# Substitutions in a minibinder against a MarR family regulator

A binder for this site had to cover a long, mostly helical surface with acidic side chains in one region, arginines and lysines in another, and small nonpolar patches among them. The target was a DNA-binding MarR family transcriptional regulator from Pseudoteredinibacter, and the starting design was a 67-residue minibinder that met it with two helices joined by a loop.

Target sequence: METLSSSHGFRLDDSFLFWLGRASHELQESFNRNLADTDVTWPQWMVMNVLYHQIAQTPAQVADYLGIDRSAVTRLADRLAKKGLLERKQDGVDRRCVQLCLTPRGSRIIFTLNQQADEHQRRLNTSLGQDNVVALNGQVRVLLKQLGVEPH

Starting binder: MTRAERKARKAVLRAQSRALYAEYLEKFRALGGFDFAKELDLIDEQSDKNQPAYDEYIALEEADEAE

None of these binders was made or assayed; all structures and outcomes were computed. A script chose the substitutions, and each mutant was built on the running best, initially the starting design.

## Ile58 to Leu

Binder Ile58, in helix 2, lay against target Arg105. With the running best as the baseline, leucine left predicted affinity about level and was not adopted. It rested on the same arginine, suggesting that either branching pattern could supply this contact.

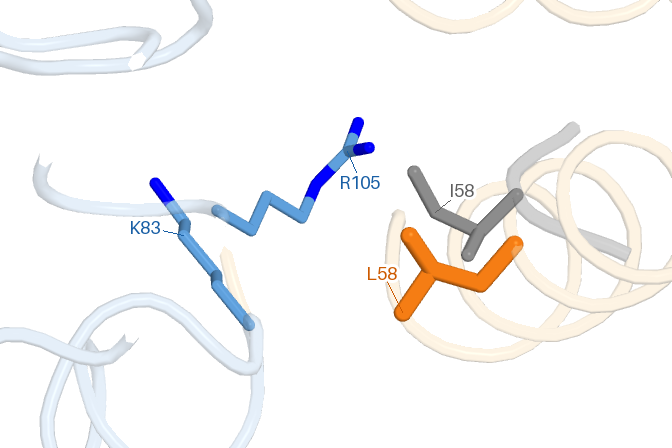
Ile58 to Leu beside target Lys83 and Arg105, with the old side chain in gray, the new one in orange and target residues in blue. Throughout, dashed lines are the polar contacts of just the one model drawn; the text counts only contacts that most of the models share.

## Ser17 to His

Ser17, in helix 1, only grazed target Asp39. Histidine here gave a worse predicted binder and was dropped. It contacted target Asp39 and hydrogen-bonded to the backbone of target Ala36, but binder Arg14 lost its bonds to target Asp37 and Asp39. The new contacts were probably worth less than those they replaced.

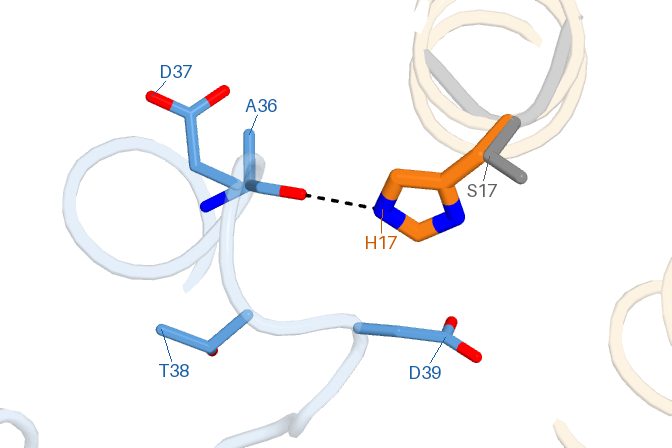
Ser17 to His, with target Ala36, Asp37, Thr38 and Asp39.

## Phe28 to Arg, Glu39 to Asp and Tyr54 to Phe

Binder Phe28, in helix 1, covered target His25, Gln28 and Glu29. In helix 2, Glu39 touched target Pro43, and Tyr54 hydrogen-bonded to the backbone of target Lys83. The triple mutant's predicted binding underperformed the running best, so it was set aside. It could not be placed reliably on the target, and no single substitution could be blamed.

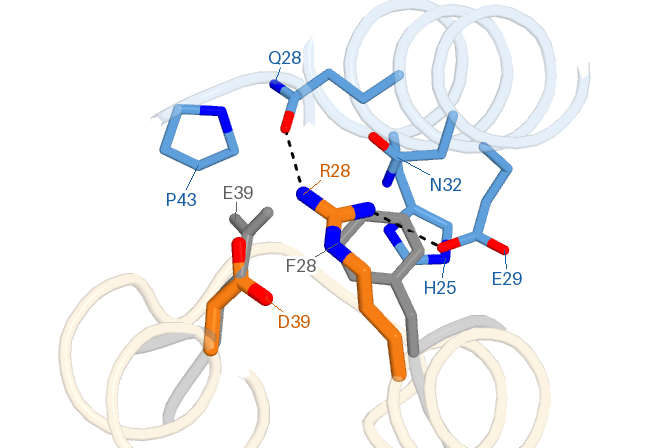
Phe28 to Arg and Glu39 to Asp, with target His25, Gln28, Glu29, Asn32 and Pro43.

## Leu40 to Ile

Leu40, in helix 2, sat against target Ala72, Arg75 and Leu76, with a backbone hydrogen bond to the arginine. Isoleucine registered as essentially no change in predicted binding, and leucine stayed. The new residue kept only the packing against target Arg75 and Leu76, which apparently sufficed.

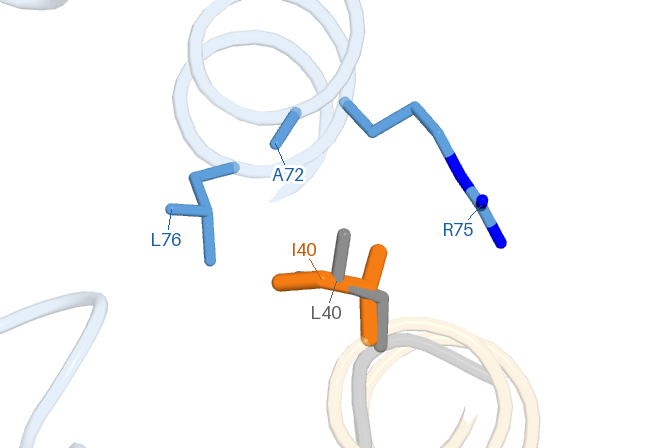
Leu40 to Ile, with target Ala72, Arg75 and Leu76.

## Phe28 to Tyr, Asn50 to His and Ala53 to Val

Binder Phe28 lay across target His25, Gln28 and Glu29. In helix 2, Asn50 brushed target Asp39, while Ala53 had no lasting contact. The computed verdict on this mutant was an improved binder, and all three substitutions were carried forward.

Tyr28 preserved the ring's packing and hydrogen-bonded to target His25 and Gln28, His50 settled against target Asp39, and Val53 stayed off the target. A hydroxyl-bearing ring plausibly suited its polar surroundings, although no substitution was tried alone to assign the credit.

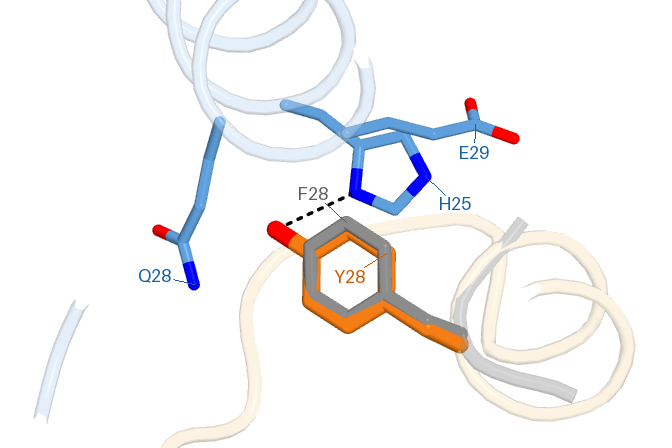
Phe28 to Tyr, with target His25, Gln28 and Glu29.

## Phe34 to Lys

Phe34, in the binder's loop, made no persistent contact with the target. After its substitution by lysine, predicted affinity was higher, and the mutant became the running best.

Lys34 did not engage the target either, and hydrogen bonds from binder Tyr28 to target His25 and from binder Glu39 to target Gln28 disappeared. The contacts therefore did not explain the gain. Lysine may simply have suited a loop near solvent better than a hydrophobic ring did.

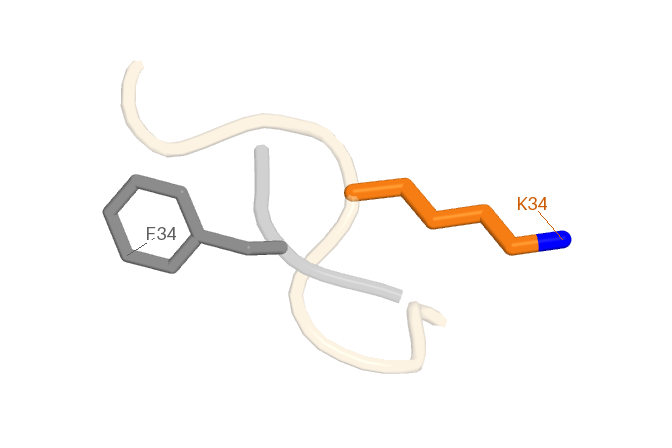
Phe34 to Lys, with no target residue near enough to draw.

## Arg18 to Ala, Leu25 to Asp and Tyr54 to Phe

In helix 1, Arg18 formed a salt bridge with target Asp37, and Leu25 leaned on target Asn32 and Arg33. Binder Tyr54 bonded to the backbone of target Lys83. Relative to the running best, these substitutions lowered predicted affinity sharply and were discarded. No dependable binding arrangement emerged. Removing a charge, a nonpolar contact and a hydroxyl could each have contributed.

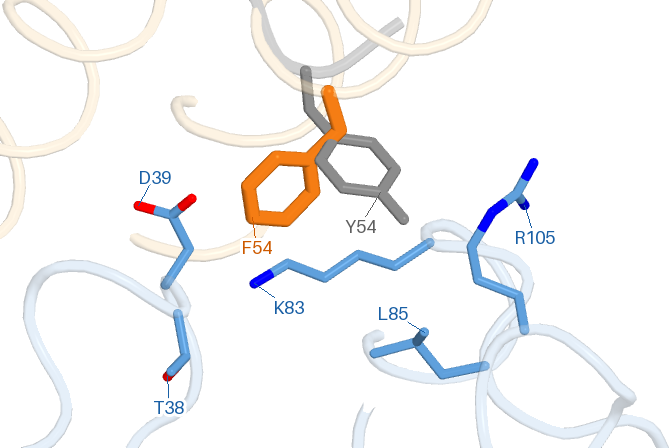
Tyr54 to Phe, overlaid on the earlier design's pose, with target Asp39, Lys83, Leu85 and Arg105.

## Tyr21 to Leu, Tyr28 to Gln and Tyr54 to His

All three binder tyrosines combined packing with hydrogen bonds: Tyr21, in helix 1, to the backbone of target Asn32 and Val40, Tyr28 to target Gln28, and Tyr54 to the backbone of target Lys83. Replacing them gave a far worse predicted binder, which was not kept. Its position on the target was uncertain. The combined loss of ring surface and well-placed hydroxyls was a likely cause.

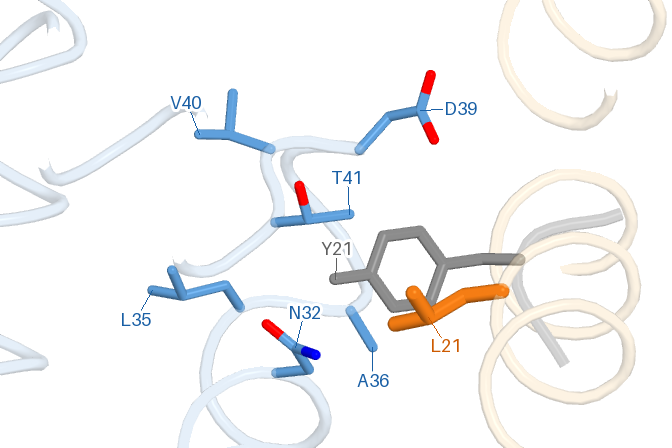
Tyr21 to Leu, with target Asn32, Ala36, Asp39 and Val40.

## Ile58 to Gln

Binder Ile58 rested on target Arg105. The glutamine mutant's modelled binding fell far short of the running best, and isoleucine was retained. Gln58 scarcely reached the arginine. Since leucine had been tolerated, this position probably needed a nonpolar side chain to lie along the arginine's hydrocarbon portion.

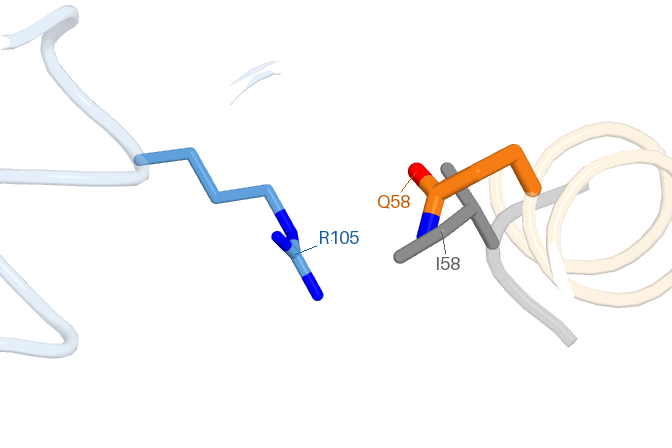
Ile58 to Gln, with target Arg105.

## Leu25 to Gln, Ser47 to Pro and Gln51 to Asn

Binder Leu25 contacted target Asn32 and Arg33. In helix 2, Ser47 touched target Arg79, and Gln51 hydrogen-bonded to the backbone of target Lys82. The mutant was a large predicted regression from the running best and was rejected. Its contacts could not be assigned with confidence. Proline, which lacks a backbone amide hydrogen, may have disrupted the helix, but the more polar Gln25 or shorter Asn51 could also have mattered.

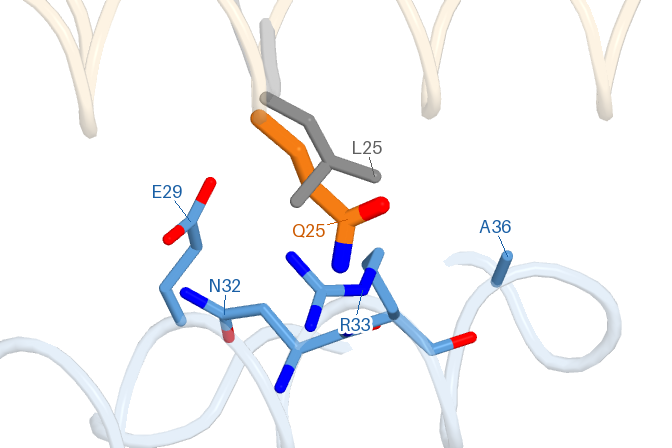
Leu25 to Gln, overlaid on the earlier design's pose, with target Glu29, Asn32, Arg33 and Ala36.

## Gln46 to Tyr

Gln46, in helix 2, had no regular partner on the target. The tyrosine mutant was judged an improved binder in the predictions and became the running best.

Tyr46 only skimmed target Asp39. Elsewhere, binder Tyr24 gained a hydrogen bond to target Asn32, while binder Tyr21 stopped packing against that residue. The benefit may have come indirectly, through a small adjustment in how helix 1 sat.

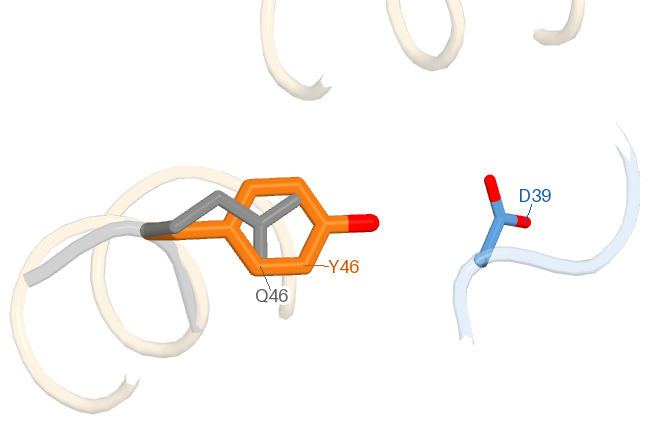
Gln46 to Tyr, with target Asp39.

## Tyr21 to Asn

Binder Tyr21 hydrogen-bonded to the backbone of target Asn32 and Val40 and nestled against target Ala36, Asp39 and Val40. After substitution by asparagine, expected affinity was lower, so tyrosine stayed.

Asn21 touched only target Ala36, and binder Tyr28 came away from target His25. Asparagine was probably too short to reach the backbone groups, and new contacts from binder Asp44, Tyr46 and His50 apparently did not compensate.

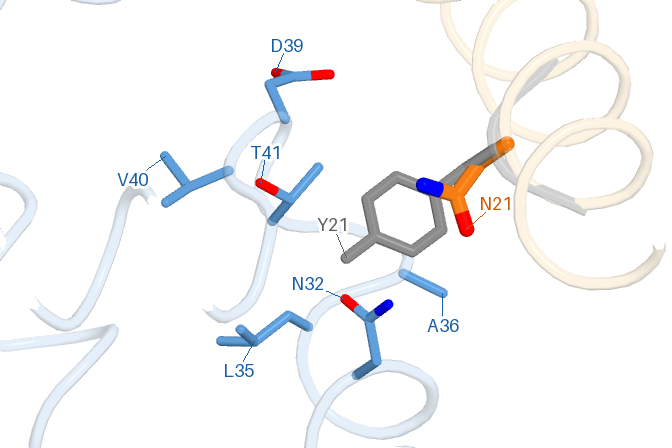
Tyr21 to Asn, with target Asn32, Ala36, Asp39 and Val40.

## Leu25 to Arg

Binder Leu25 lay against target Asn32 and Arg33. Compared with the running best, arginine greatly lowered predicted affinity and was not adopted.

Arg25 formed a salt bridge with target Glu29, but gave up leucine's packing and sat near the positive charge of target Arg33. Binder Tyr24 also lost its bond to target Asn32. Repulsion and lost packing likely outweighed the new ion pair.

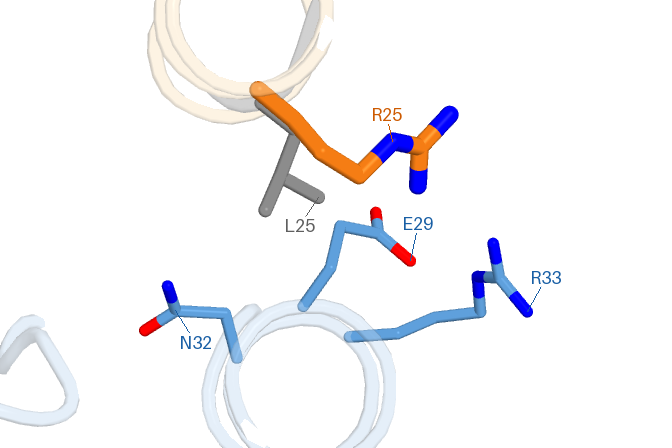
Leu25 to Arg, with target Glu29, Asn32 and Arg33.

## Gly32 to His

Gly32, in the binder's loop, made glancing contact with target His25. Histidine yielded a far worse predicted binder, and glycine was kept.

His32 touched the same residue just as lightly. At target Asn32, binder Tyr21 regained packing and binder Tyr24 lost its hydrogen bond, changes that hardly explained so large a drop. The loop may have required backbone angles that glycine adopts more easily than other residues.

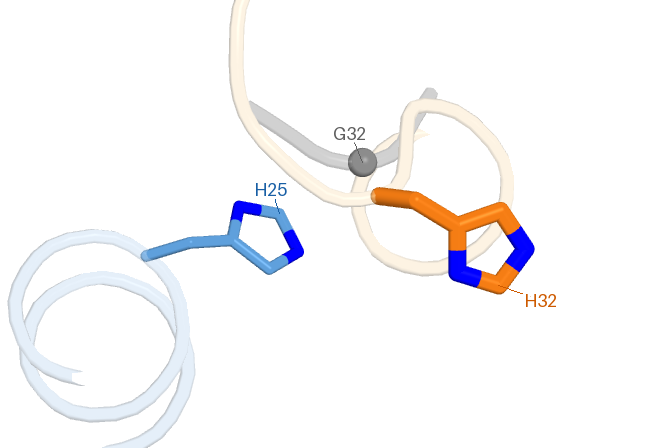
Gly32 to His, with target His25.

## Tyr21 to Lys, Glu39 to Asp and Asp44 to Glu

In the binder, Tyr21 bonded to the backbone of target Asn32 and Val40, Glu39 brushed target Pro43, and Asp44 paired with target Arg75 and Arg79. This mutant's computed binding underperformed the running best, which stood.

Lys21 hydrogen-bonded to target Leu35, Thr38 and Val40, the binder's new Asp39 had no stable contact, and Glu44 kept both salt bridges. Binder Arg14, Tyr24 and Gly33 lost hydrogen bonds, although helix 2 gained contacts. Losing the ring was a plausible cause, in line with the Asn21 mutant, but it was not isolated here.

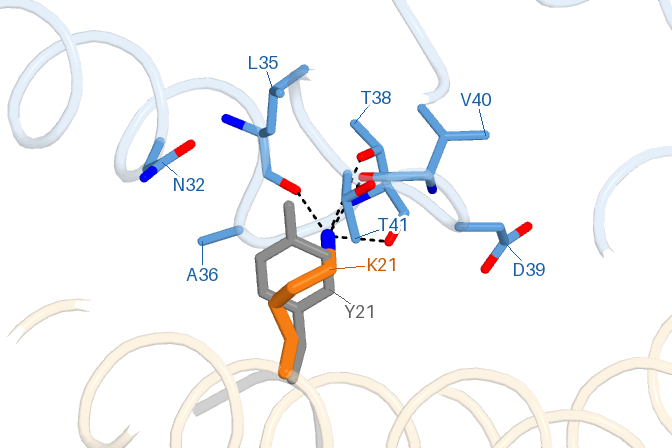
Tyr21 to Lys, with target Asn32, Leu35, Ala36, Thr38 and Val40.

## Leu25 to Phe

Binder Leu25 was in contact with target Asn32 and Arg33. Phenylalanine amounted to no appreciable predicted change from the running best, so leucine remained.

Phe25 kept both contacts and reached target Glu29, while binder Tyr28 lost its packing with target His25 and its bond to target Gln28. Given the results with aspartate, glutamine and arginine, nonpolar character seemed to matter more here than exact shape.

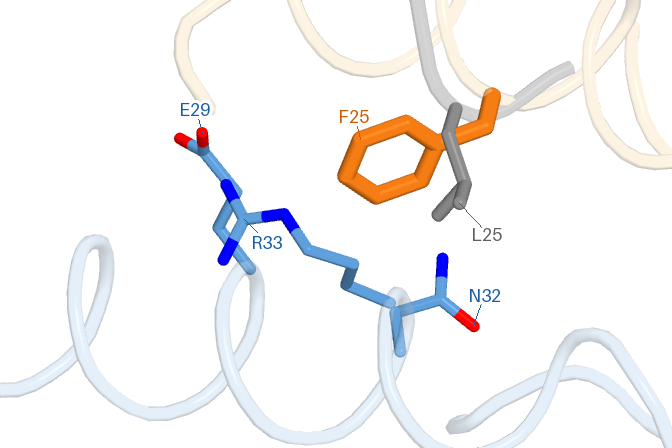
Leu25 to Phe, with target Glu29, Asn32 and Arg33.

## Arg29 to Leu, Ala37 to Gly and Asp48 to Glu

Arg29, in helix 1, paired with target Glu29 while lying near target Arg33. In helix 2, Ala37 grazed target Arg75, and Asp48 formed a salt bridge with target Arg79. The predicted verdict was a severely impaired binder, and the mutant was dropped. No trustworthy complex was obtained. A lost salt bridge, a helix loosened by glycine and a repositioned carboxylate were all possible causes.

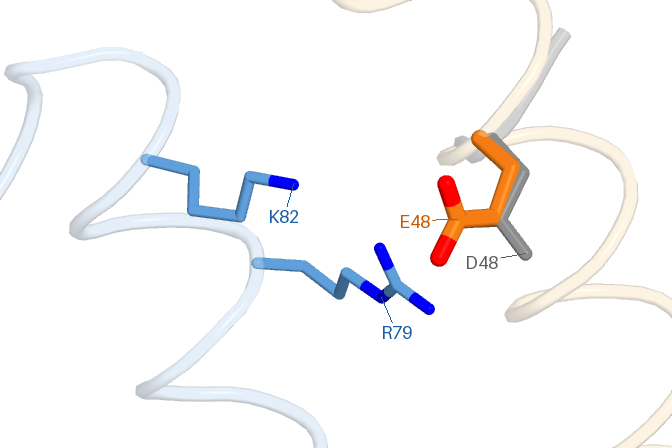
Asp48 to Glu, overlaid on the earlier design's pose, with target Arg79 and Lys82.

## Arg14 to Glu

Arg14, in helix 1, hydrogen-bonded to the backbone of target Asp37 and formed a salt bridge with target Asp39. After substitution by glutamate, predicted affinity was much lower, and arginine was retained.

Glu14 found no lasting partner, and binder Tyr24 lost its bond to target Asn32. Reversing the charge probably turned attraction to this acidic stretch into repulsion.

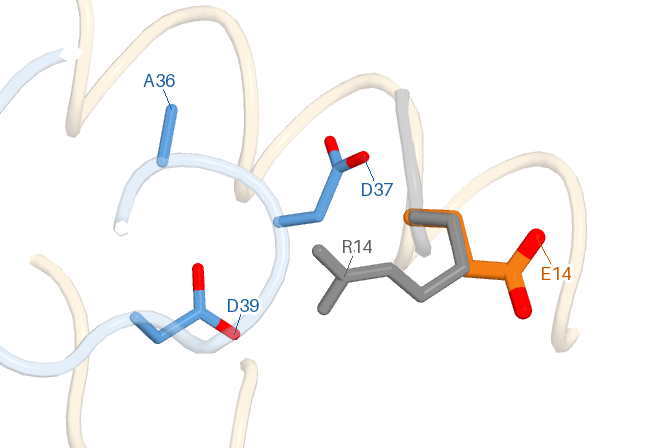
Arg14 to Glu, with target Ala36, Asp37 and Asp39.

## The final design

The overall best was the Gln46 to Tyr mutant, which also carried Phe28 to Tyr, Phe34 to Lys, Asn50 to His and Ala53 to Val. It was predicted to bind far better than the starting design, and its interface was modelled with confidence.

Final binder: MTRAERKARKAVLRAQSRALYAEYLEKYRALGGKDFAKELDLIDEYSDKHQPVYDEYIALEEADEAE

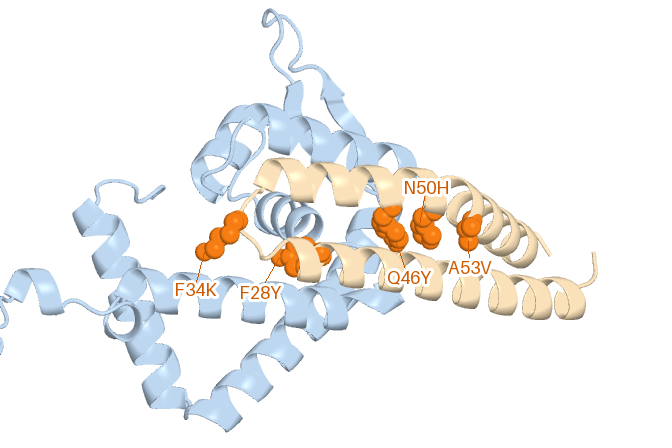
The whole final complex, with the target in pale blue, the binder in pale orange and side chains that differ from the start as orange spheres.

## What the target wanted from a binder

Along helix 1, the predictions favored a positive side chain at position 14 facing target Asp37 and Asp39, a tyrosine at 21 that reached the target backbone, and a nonpolar residue such as leucine or phenylalanine at 25. In the loop, they favored glycine at 32 and lysine over phenylalanine at 34.

Along helix 2, they accepted leucine or isoleucine at 40 and 58 and preferred tyrosine to glutamine at 46. Binder Tyr28, His50 and Val53 were supported only as a group. The final model also set binder Phe36 and Ile43 around target Pro43, paired binder Asp41, Asp44 and Asp48 with the target's Arg75 and Arg79 patch, and bonded binder Gln51 and Tyr54 to the target backbone, though none of these was varied alone.

The predictions argued against an acid at binder position 14, histidine at 17 or 32, a short polar residue at 21, arginine at 25 and glutamine at 58. Proline or glycine within helix 2 and loss of the Tyr54 hydroxyl also looked best avoided, on the weaker evidence of combined substitutions.